# An antibody Fv at the surface of staphylococcal Asp3

The surface covered by this antibody Fv on Asp3, an accessory Sec system protein of Staphylococcus, combined strands bearing hydrophobic and aromatic side chains with loops rich in acidic residues. Every statement about binding rests on computed structures, with no measurement behind it.

Target sequence: MNQNNRFDITWTKIHKSTFMYGTKLKFKNNFVSMDNSLMPSGMVIHEWNMLSSYTTNKQVPSLPLLKKGNNYKINFDYDVTPERSVYFKIVLSKKNGEKIKTMIIEDDDIEFKYPKDAYSYKIELMNAGFQHLQFRRIIIEDQHIENSHSTISTDISEMIDKIRHNKV

Starting Fv: VH: QVQLQESGAGLVKPSETLSLTCGVAGGITKHNYWSWIRQPPGKGLEWIGEINTKGNPIYNPSLKSRVTISVDTSKSQFSLKLSSVTAADTAVYYCARADSRGLGLAALDYWGQGTLVTVSS VL: DIQMTQSPSILSASVGDRVTITCRASQSDNIVVAWYQQKPGKAPTLVIYDASLLASGVPSRFSGTESGTEFTLTISSLQPDDFATYYCQQWYAPLFTFGQGTKLEIK

Computed backbone of the complex, before any changes:
Amino acid sequence: MNQNNRFDITWTKIHKSTFMYGTKLKFKNNFVSMDNSLMPSGMVIHEWNMLSSYTTNKQVPSLPLLKKGNNYKINFDYDVTPERSVYFKIVLSKKNGEKIKTMIIEDDDIEFKYPKDAYSYKIELMNAGFQHLQFRRIIIEDQHIENSHSTISTDISEMIDKIRHNKV
Amino acid sequence: QVQLQESGAGLVKPSETLSLTCGVAGGITKHNYWSWIRQPPGKGLEWIGEINTKGNPIYNPSLKSRVTISVDTSKSQFSLKLSSVTAADTAVYYCARADSRGLGLAALDYWGQGTLVTVSS
Amino acid sequence: DIQMTQSPSILSASVGDRVTITCRASQSDNIVVAWYQQKPGKAPTLVIYDASLLASGVPSRFSGTESGTEFTLTISSLQPDDFATYYCQQWYAPLFTFGQGTKLEIK
């Protein structure tokens, strides 16, 4: 039985941002180095999709399927110069394409619940004035794992501490 | 429940520095982003800048040369200093929050009640 | 410069009316829009985020849409509590920019 409680998502494919004027992109063994101080703010640096779209963007899936209703933790493993010069946009959609939620974050990590009415999601790495980017990976971890006893023990200990601390 | 409260002097002389503090009740997390916004009497809203919990600010380019925003996480406070003030800086000053786990960086979900600062001789 | 042009400046309407307030962004792509309500002497409160999503506790009579550079706030059936000033706000990373405001008055 395959236990799939962690997904490591790398750069994977060349994005159209590679061909923008001023882009220098280098693939290394365990990270991508990208320079472009001429990219307009708000442009997409890279994107990852759960669904393939061959009709409009010829995109292949680069995100895992998530379990509806489960809690996940996302870690963004990257360095950027100057600080606060990129952000991530996560869009969750229904089957009819209607937007459920957009998360706009610059945090190194975040927790979220995958909504029960979610059909798909995508993650976009957005420019906010970067000059130099070293991107290693995005890590998505399922927080509801039956076979991860050490993780469950830690969570239970934290819950017990919160209950003792919060007399609710 | 997060609550925000502005405090500071309500009257500042021209050429001096306007200084305000925003107290945060309900705690500060690494996912919070703190803004200052001002509103001249009878006029619209102007964003001044923001700061993250690590102390890294971003400022409105039109004000950048005169603005300093700082955060003191041990006191659950963040502050605004605006130097070389003139009568044009008379406004109600608000502090506000964005929460990346909540509605994201691009929306201000909680606001303080605002405090009027008048720049007058 | 990045601007949000909001119209109308003043809107007179009656309880039960459907009203629409419009903002036009100076940028065509990669902006995020929010809408705020402000009553006299009070701080703004968030109504809509990401152009169309309701903030917590906001009645379903409020809705937001976008088309190109044009963003709208619609109130489908005005209630007495809805008479206030409304502001659109764009986020064009990393900057916040507010529209000029629309005062919604009782006719």
């Amino acid at each position: 039985m395959n236990q799939n409680n962690r997904f490591d998502i790398t750069w994977t494919k060349i994005h159209k941002s590679t061909f923008m004027y001023g882009t220098k992109l280098k693939f290394k063994n365990n990270f991508v180095s990208m320079d472009n101080s001429l990219m307009p703010s708000g442009m997409v640096i890279h994107e990852w999709n759960m669904l393939s779209s061959y009709t409009t963007n010829k995109q292949v899936p680069s995100l895992p399927l998530l379990k509806k209703g489960n809690n996940y933790k996302i870690n963004f493993d990257y360095d950027v110069t100057p600080e606060r010069s990129v952000y991530f946009k996560i869009v969750l959609s229904k089957k009819n394409g209607e937007k459920i939620k957009t998360m706009i974050i610059e945090d190194d990590d975040i927790e979220f619940k995958y909504p029960k009415d979610a059909y798909s999601y995508k993650i976009e790495l957005m420019n906010a004035g970067f000059q130099h980017l070293q991107f290693r990976r995005i890590i998505i971890e399922d927080q509801h794992i039956e076979n991860s006893h050490s993780t469950i023990s830690t969570d239970i200990s934290e819950m017990i501490d919160k209950i003792r601390h919060n007399k609710v | 429940q997060v609550q925000l409260q502005e405090s500071g002097a309500g009257l500042v002389k021209p050429s001096e520095t306007l200084s305000l503090t925003c107290g945060v009740a309900g705690g500060i997390t690494k996912h919070n982003y703190w803004s200052w916004i001002r509103q001249p009497p009878g006029k619209g809203l102007e964003w001044i800048g923001e700061i993250n919990t690590k102390g890294n600010p971003i400022y409105n380019p039109s004000l950048k040369s005169r603005v300093t925003i700082s955060v003191d996480t041990s006191k659950s406070q963040f502050s605004l200093k605006l130097s070389s003030v003139t009568a044009a800086d008379t406004a109600v000053y608000y502090c506000a929050r964005a929460d990346s786990r909540g509605l994201g960086l691009a929306a201000l979900d909680y606001w303080g009640q605002g405090t009027l600062v008048t720049v007058s001789s | 410069d990045i601007q949000m042009t909001q119209s109308p400046s003043i809107l007179s309407a009656s309880v039960g009316d459907r009203v629409t307030i419009t903002c036009r962004a100076s940028q065509s792509d990669n902006i995020v829009v929010a809408w705020y309500q402000q009553k006299p002497g009070k701080a703004p409160t968030l109504v809509i985020y990401d152009a169309s999503l309701l903030a917590s506790g906001v009645p379903s009579r409020f809705s937001g849409t976008e088309s190109g550079t044009e963003f709208t706030l619609t109130i489908s059936s005005l209630q007495p509590d809805d008479f206030a000033t409304y502001y659109c706000q764009q986020w064009y990373a990393p900057l916040f920019t507010f529209g000029q405001g629309t005062k919604l008055e009782i006719k």

Binder residues are marked HC or LC for the heavy or light chain, and unmarked residues belong to Asp3. Numbering runs sequentially along each chain and follows no antibody convention.

In the starting model, the heavy chain faced R84 and the acidic run from E106 to D109. The light chain covered S41, G42, Y87 and the stretch from K99 to I104. Each mutant was made from, and compared with, the best design at that point, called the parent sequence.

## The light-chain CDR2 and other loop contacts

The mutation LC L53->N was strongly disfavored by the calculation. The leucine had rested against K101, whereas the mutant could not be placed reliably on the target. Asparagine may have been a poor partner for the aliphatic stem of that lysine, although no new contacts were available to confirm this.

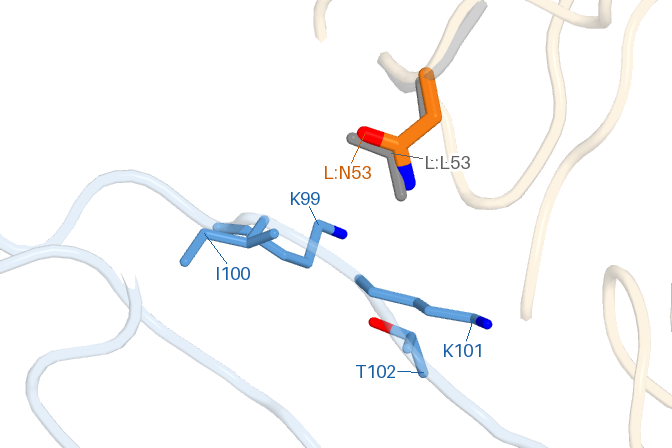
LC L53->N overlaid on the parent pose near K99, I100, K101 and T102, with the old side chain gray, the new one orange and target residues blue. The close-ups each come from a single predicted structure, whose polar contacts are dashed; the text goes by what most predictions agree on, which may be fewer bonds.

Combining HC H31->R with LC L53->K gave a mutant that underperformed in silico by a wide margin. HC H31 had hydrogen-bonded to D107 and lain against I110, and the mutant had no dependable binding mode. Arginine may have been too long for that site, or the new lysine may have been repelled by K101, but the effects could not be separated.

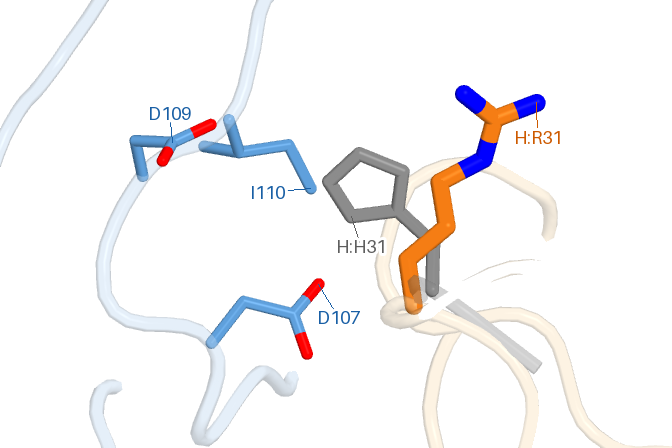
HC H31->R overlaid on the parent pose, with D107, D109 and I110.

With LC D50->M, the design was again heavily disfavored. The aspartate had formed a salt bridge and a backbone hydrogen bond with K99, as well as a hydrogen bond to T102. Methionine lacks the charge and is a poor hydrogen-bond acceptor, which plausibly explained why no well-defined complex emerged.

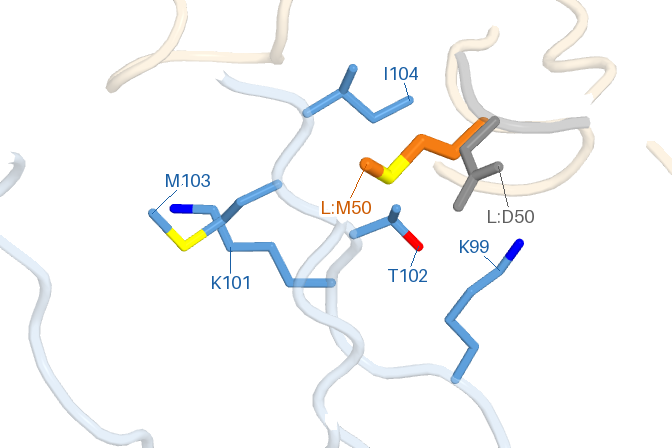
LC D50->M overlaid on the parent pose, with K99, K101, T102, M103 and I104.

The double mutant LC D50->E and LC Y92->R also underperformed greatly in silico, and its position on Asp3 was uncertain. Glutamate kept the charge facing K99 but lengthened the side chain. Arginine replaced a ring that had covered S41 and G42 and hydrogen-bonded to the S41 backbone. Either change could have been responsible, and the starting design remained the parent sequence.

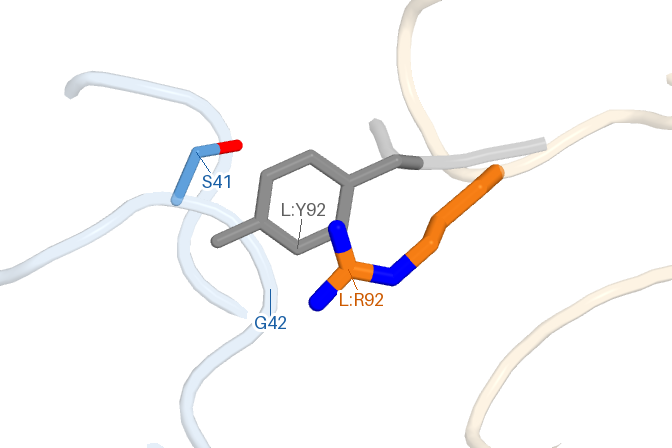
LC Y92->R beside S41 and G42.

## The heavy-chain loops around R84 and E106

HC W34->L outperformed the parent sequence in silico and was carried forward. Neither residue made steady contact with Asp3, so the contacts did not explain the gain. A smaller side chain might have altered how the loop presented the adjacent HC Y33.

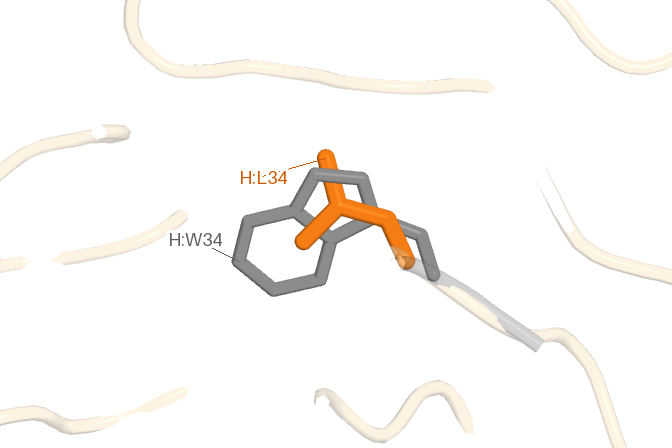
HC W34->L, with no target residue close enough to be drawn.

The calculation favored HC L105->H, which entered the parent sequence. Leucine had lain along I104, I105 and E106, with a main-chain hydrogen bond to I104, while histidine kept only the contact with E106. The Fv shifted, bringing HC N56 against E83 and letting LC N30 hydrogen-bond to K89, as HC H31 left I110 and LC A93 left A128. Since the mutated residue itself lost contacts, the benefit may have come from this repositioning.

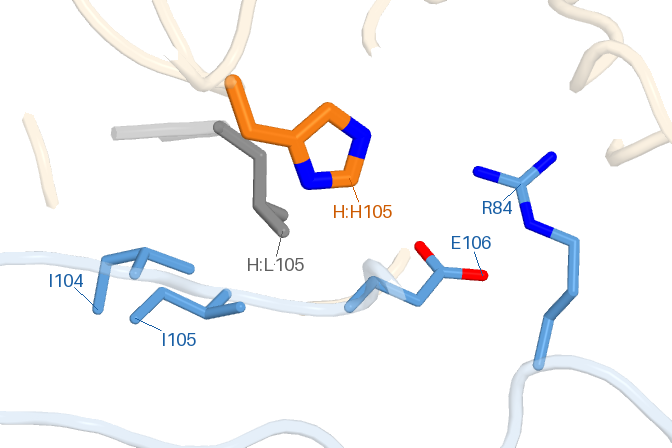
HC L105->H among R84, I104, I105 and E106.

HC E50->P underperformed severely in silico and was discarded. The glutamate had formed a salt bridge with R84, which proline only grazed. The pose also moved, and HC H31 no longer rested against D107. Removing a negative charge near E106 apparently could not make up for the lost ion pair, although proline may also have distorted the backbone.

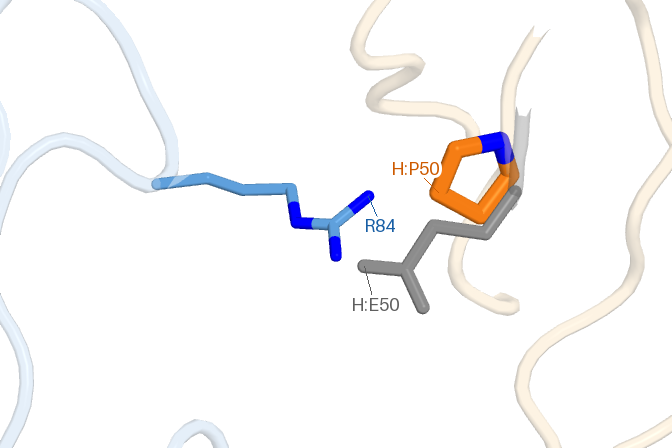
HC E50->P next to R84.

A mutant carrying HC I58->L and LC L53->V was disfavored and was not retained. Leucine lay against R84 as isoleucine had, and LC position 53 by now had no steady target contact with either side chain. The contacts therefore offered no explanation, and neither mutation could be singled out.

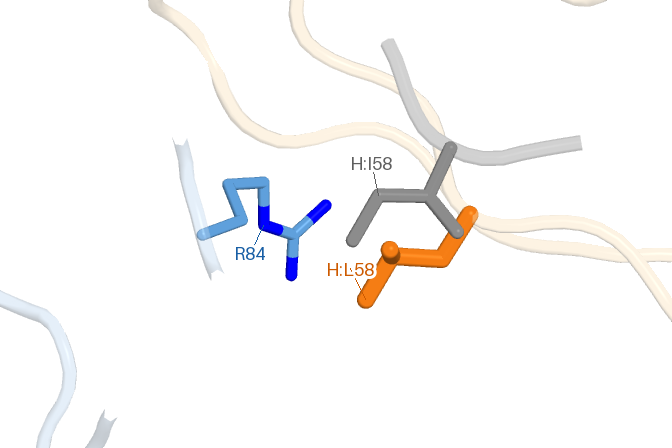
HC I58->L next to R84.

## The light-chain CDR3 and surrounding loops

Together, LC L53->Y and LC P94->L outperformed the parent sequence in silico, and both were kept. The tyrosine made no lasting contact with Asp3. At LC position 94, however, a proline that had only brushed A128 gave way to a leucine lying against R84, Y87 and E106.

In the shifted pose, HC R101 left I110 and took over the salt bridge to D109 from HC K30. HC H105 gained a hydrogen bond to the E106 backbone, LC A93 regained A128, and HC H31 lost its packing against D107. The added nonpolar contact of the leucine was a plausible source of the gain, but neither mutation was tested alone.

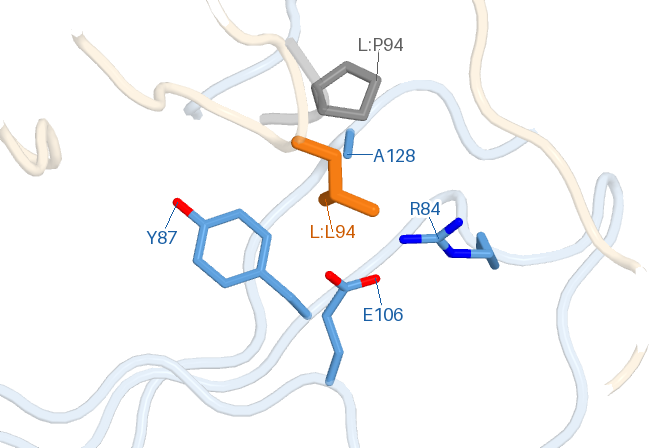
LC P94->L with R84, Y87, E106 and A128.

LC D29->K was neutral in the calculation and left the parent sequence unchanged. Neither side chain engaged the target consistently, which probably explained why even a charge reversal was tolerated.

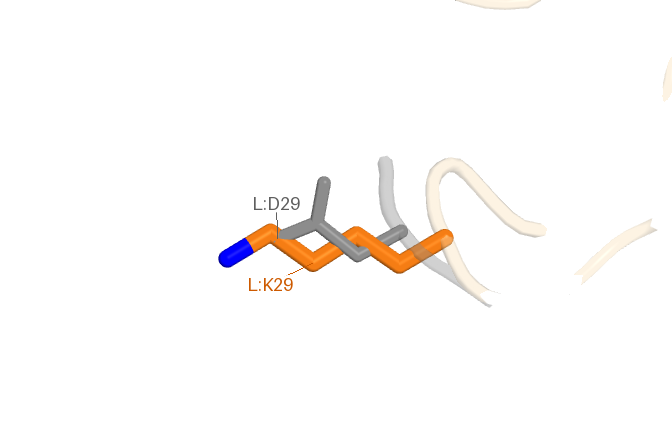
LC D29->K, with no target residue near enough to appear.

The pairing of HC S100->N with LC Y92->N underperformed in silico and was dropped. HC position 100 exchanged its hydrogen bond to D107 for one to the I104 backbone, while LC N92 scarcely reached G42, which the tyrosine had covered. HC H105 also lost its hydrogen bond to the E106 backbone. New packing of HC E50 against R84 and of LC L94 against A128 seemed insufficient to offset these losses.

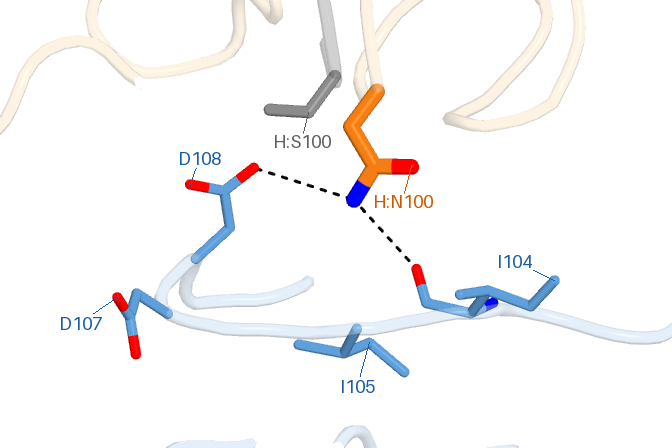
HC S100->N near I104, I105, D107 and D108.

Introducing HC K54->R and HC N56->I made little difference in silico, and neither was adopted. The salt bridge from HC position 54 moved from D108 to E83. Isoleucine preserved the contacts with E83 and R84, including the backbone hydrogen bond to R84. The mutant thus appeared to trade one set of interactions for a near equivalent.

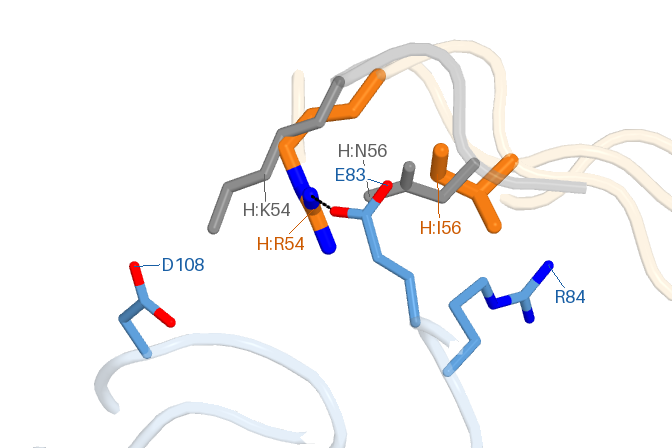
HC N56->I and HC K54->R with E83, R84 and D108.

The mutant with HC H105->P and LC Y92->F was favored by the calculation and became the parent sequence. Proline gave up the hydrogen bond to the E106 backbone but lay against both I104 and E106. Phenylalanine covered S41 as well as G42. Elsewhere, HC Y33 gained a hydrogen bond to the D107 backbone, and HC E50 settled against R84. A closer nonpolar fit may have helped at either site, though the share of each was unknown.

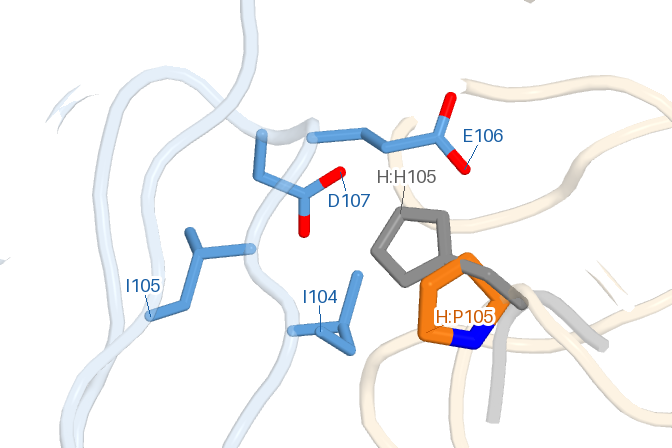
HC H105->P beside I104, I105, E106 and D107.

## The asparagines facing R84 and K89

HC N52->D performed on a par with the parent sequence in silico and was not taken up. Aspartate stayed against R84 and added a salt bridge, while HC E50 lost its packing on the same arginine. A further carboxylate may have offered little to a residue that already had an acidic partner.

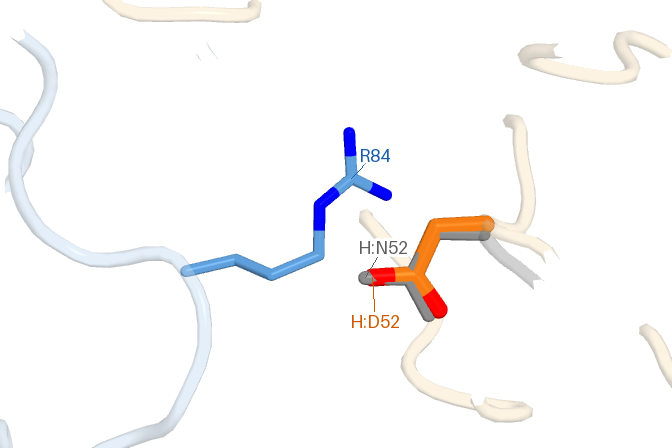
HC N52->D next to R84.

The calculation was similarly indifferent to LC N30->D, so the asparagine stayed. Hydrogen bonds to K89 and the G42 backbone were replaced by a salt bridge with K89, and contact with M126 persisted. The new charge also lay close to E124, and this repulsion, together with the lost bond to G42, may have cancelled the benefit.

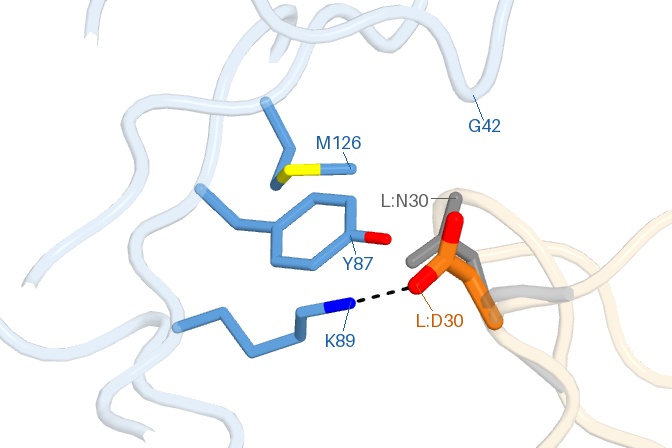
LC N30->D with G42, Y87, K89 and M126.

## The interface as a whole

The best design carried HC W34->L, HC L105->P (by way of histidine), LC L53->Y, LC Y92->F and LC P94->L. It far outperformed the starting Fv in silico, and its interface was predicted with confidence.

Final Fv: VH: QVQLQESGAGLVKPSETLSLTCGVAGGITKHNYLSWIRQPPGKGLEWIGEINTKGNPIYNPSLKSRVTISVDTSKSQFSLKLSSVTAADTAVYYCARADSRGLGPAALDYWGQGTLVTVSS VL: DIQMTQSPSILSASVGDRVTITCRASQSDNIVVAWYQQKPGKAPTLVIYDASYLASGVPSRFSGTESGTEFTLTISSLQPDDFATYYCQQWFALLFTFGQGTKLEIK

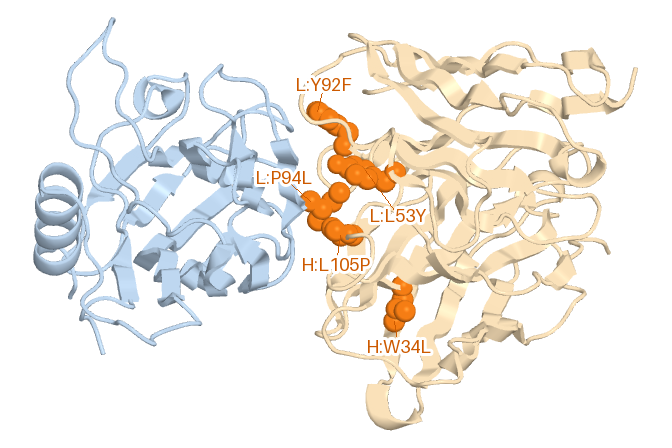
The final complex, with Asp3 pale blue, the Fv pale orange and side chains that differ from the start as orange spheres.

On the charged loops, the predictions favored a binder that surrounded R84, with an acid at HC position 50 and packing from HC Y33, HC N52, HC N56 and HC I58. Hydrogen-bonding side chains at HC positions 31, 33 and 100 met D107, and a basic residue at HC position 54 paired with a nearby acid.

Elsewhere, the favored designs relied largely on nonpolar fit. HC P105, LC V32 and LC W91 covered I104, LC W91 and LC L94 met Y87, and an aromatic ring at LC position 92 lay over S41 and G42 without needing a hydroxyl. Away from the contact surface, leucine was preferred to tryptophan at HC position 34.

The predictions argued against proline at HC position 50 and, in the starting pose, against methionine at LC position 50 or asparagine at LC position 53. Replacing the ring at LC position 92 with a polar side chain was also disfavored, though only ever tested alongside another mutation. Extra salt bridges to R84 or K89 brought no computed gain, so the calculations favored preserving the ion pair at R84 while improving the nonpolar fit around Y87, I104 and E106.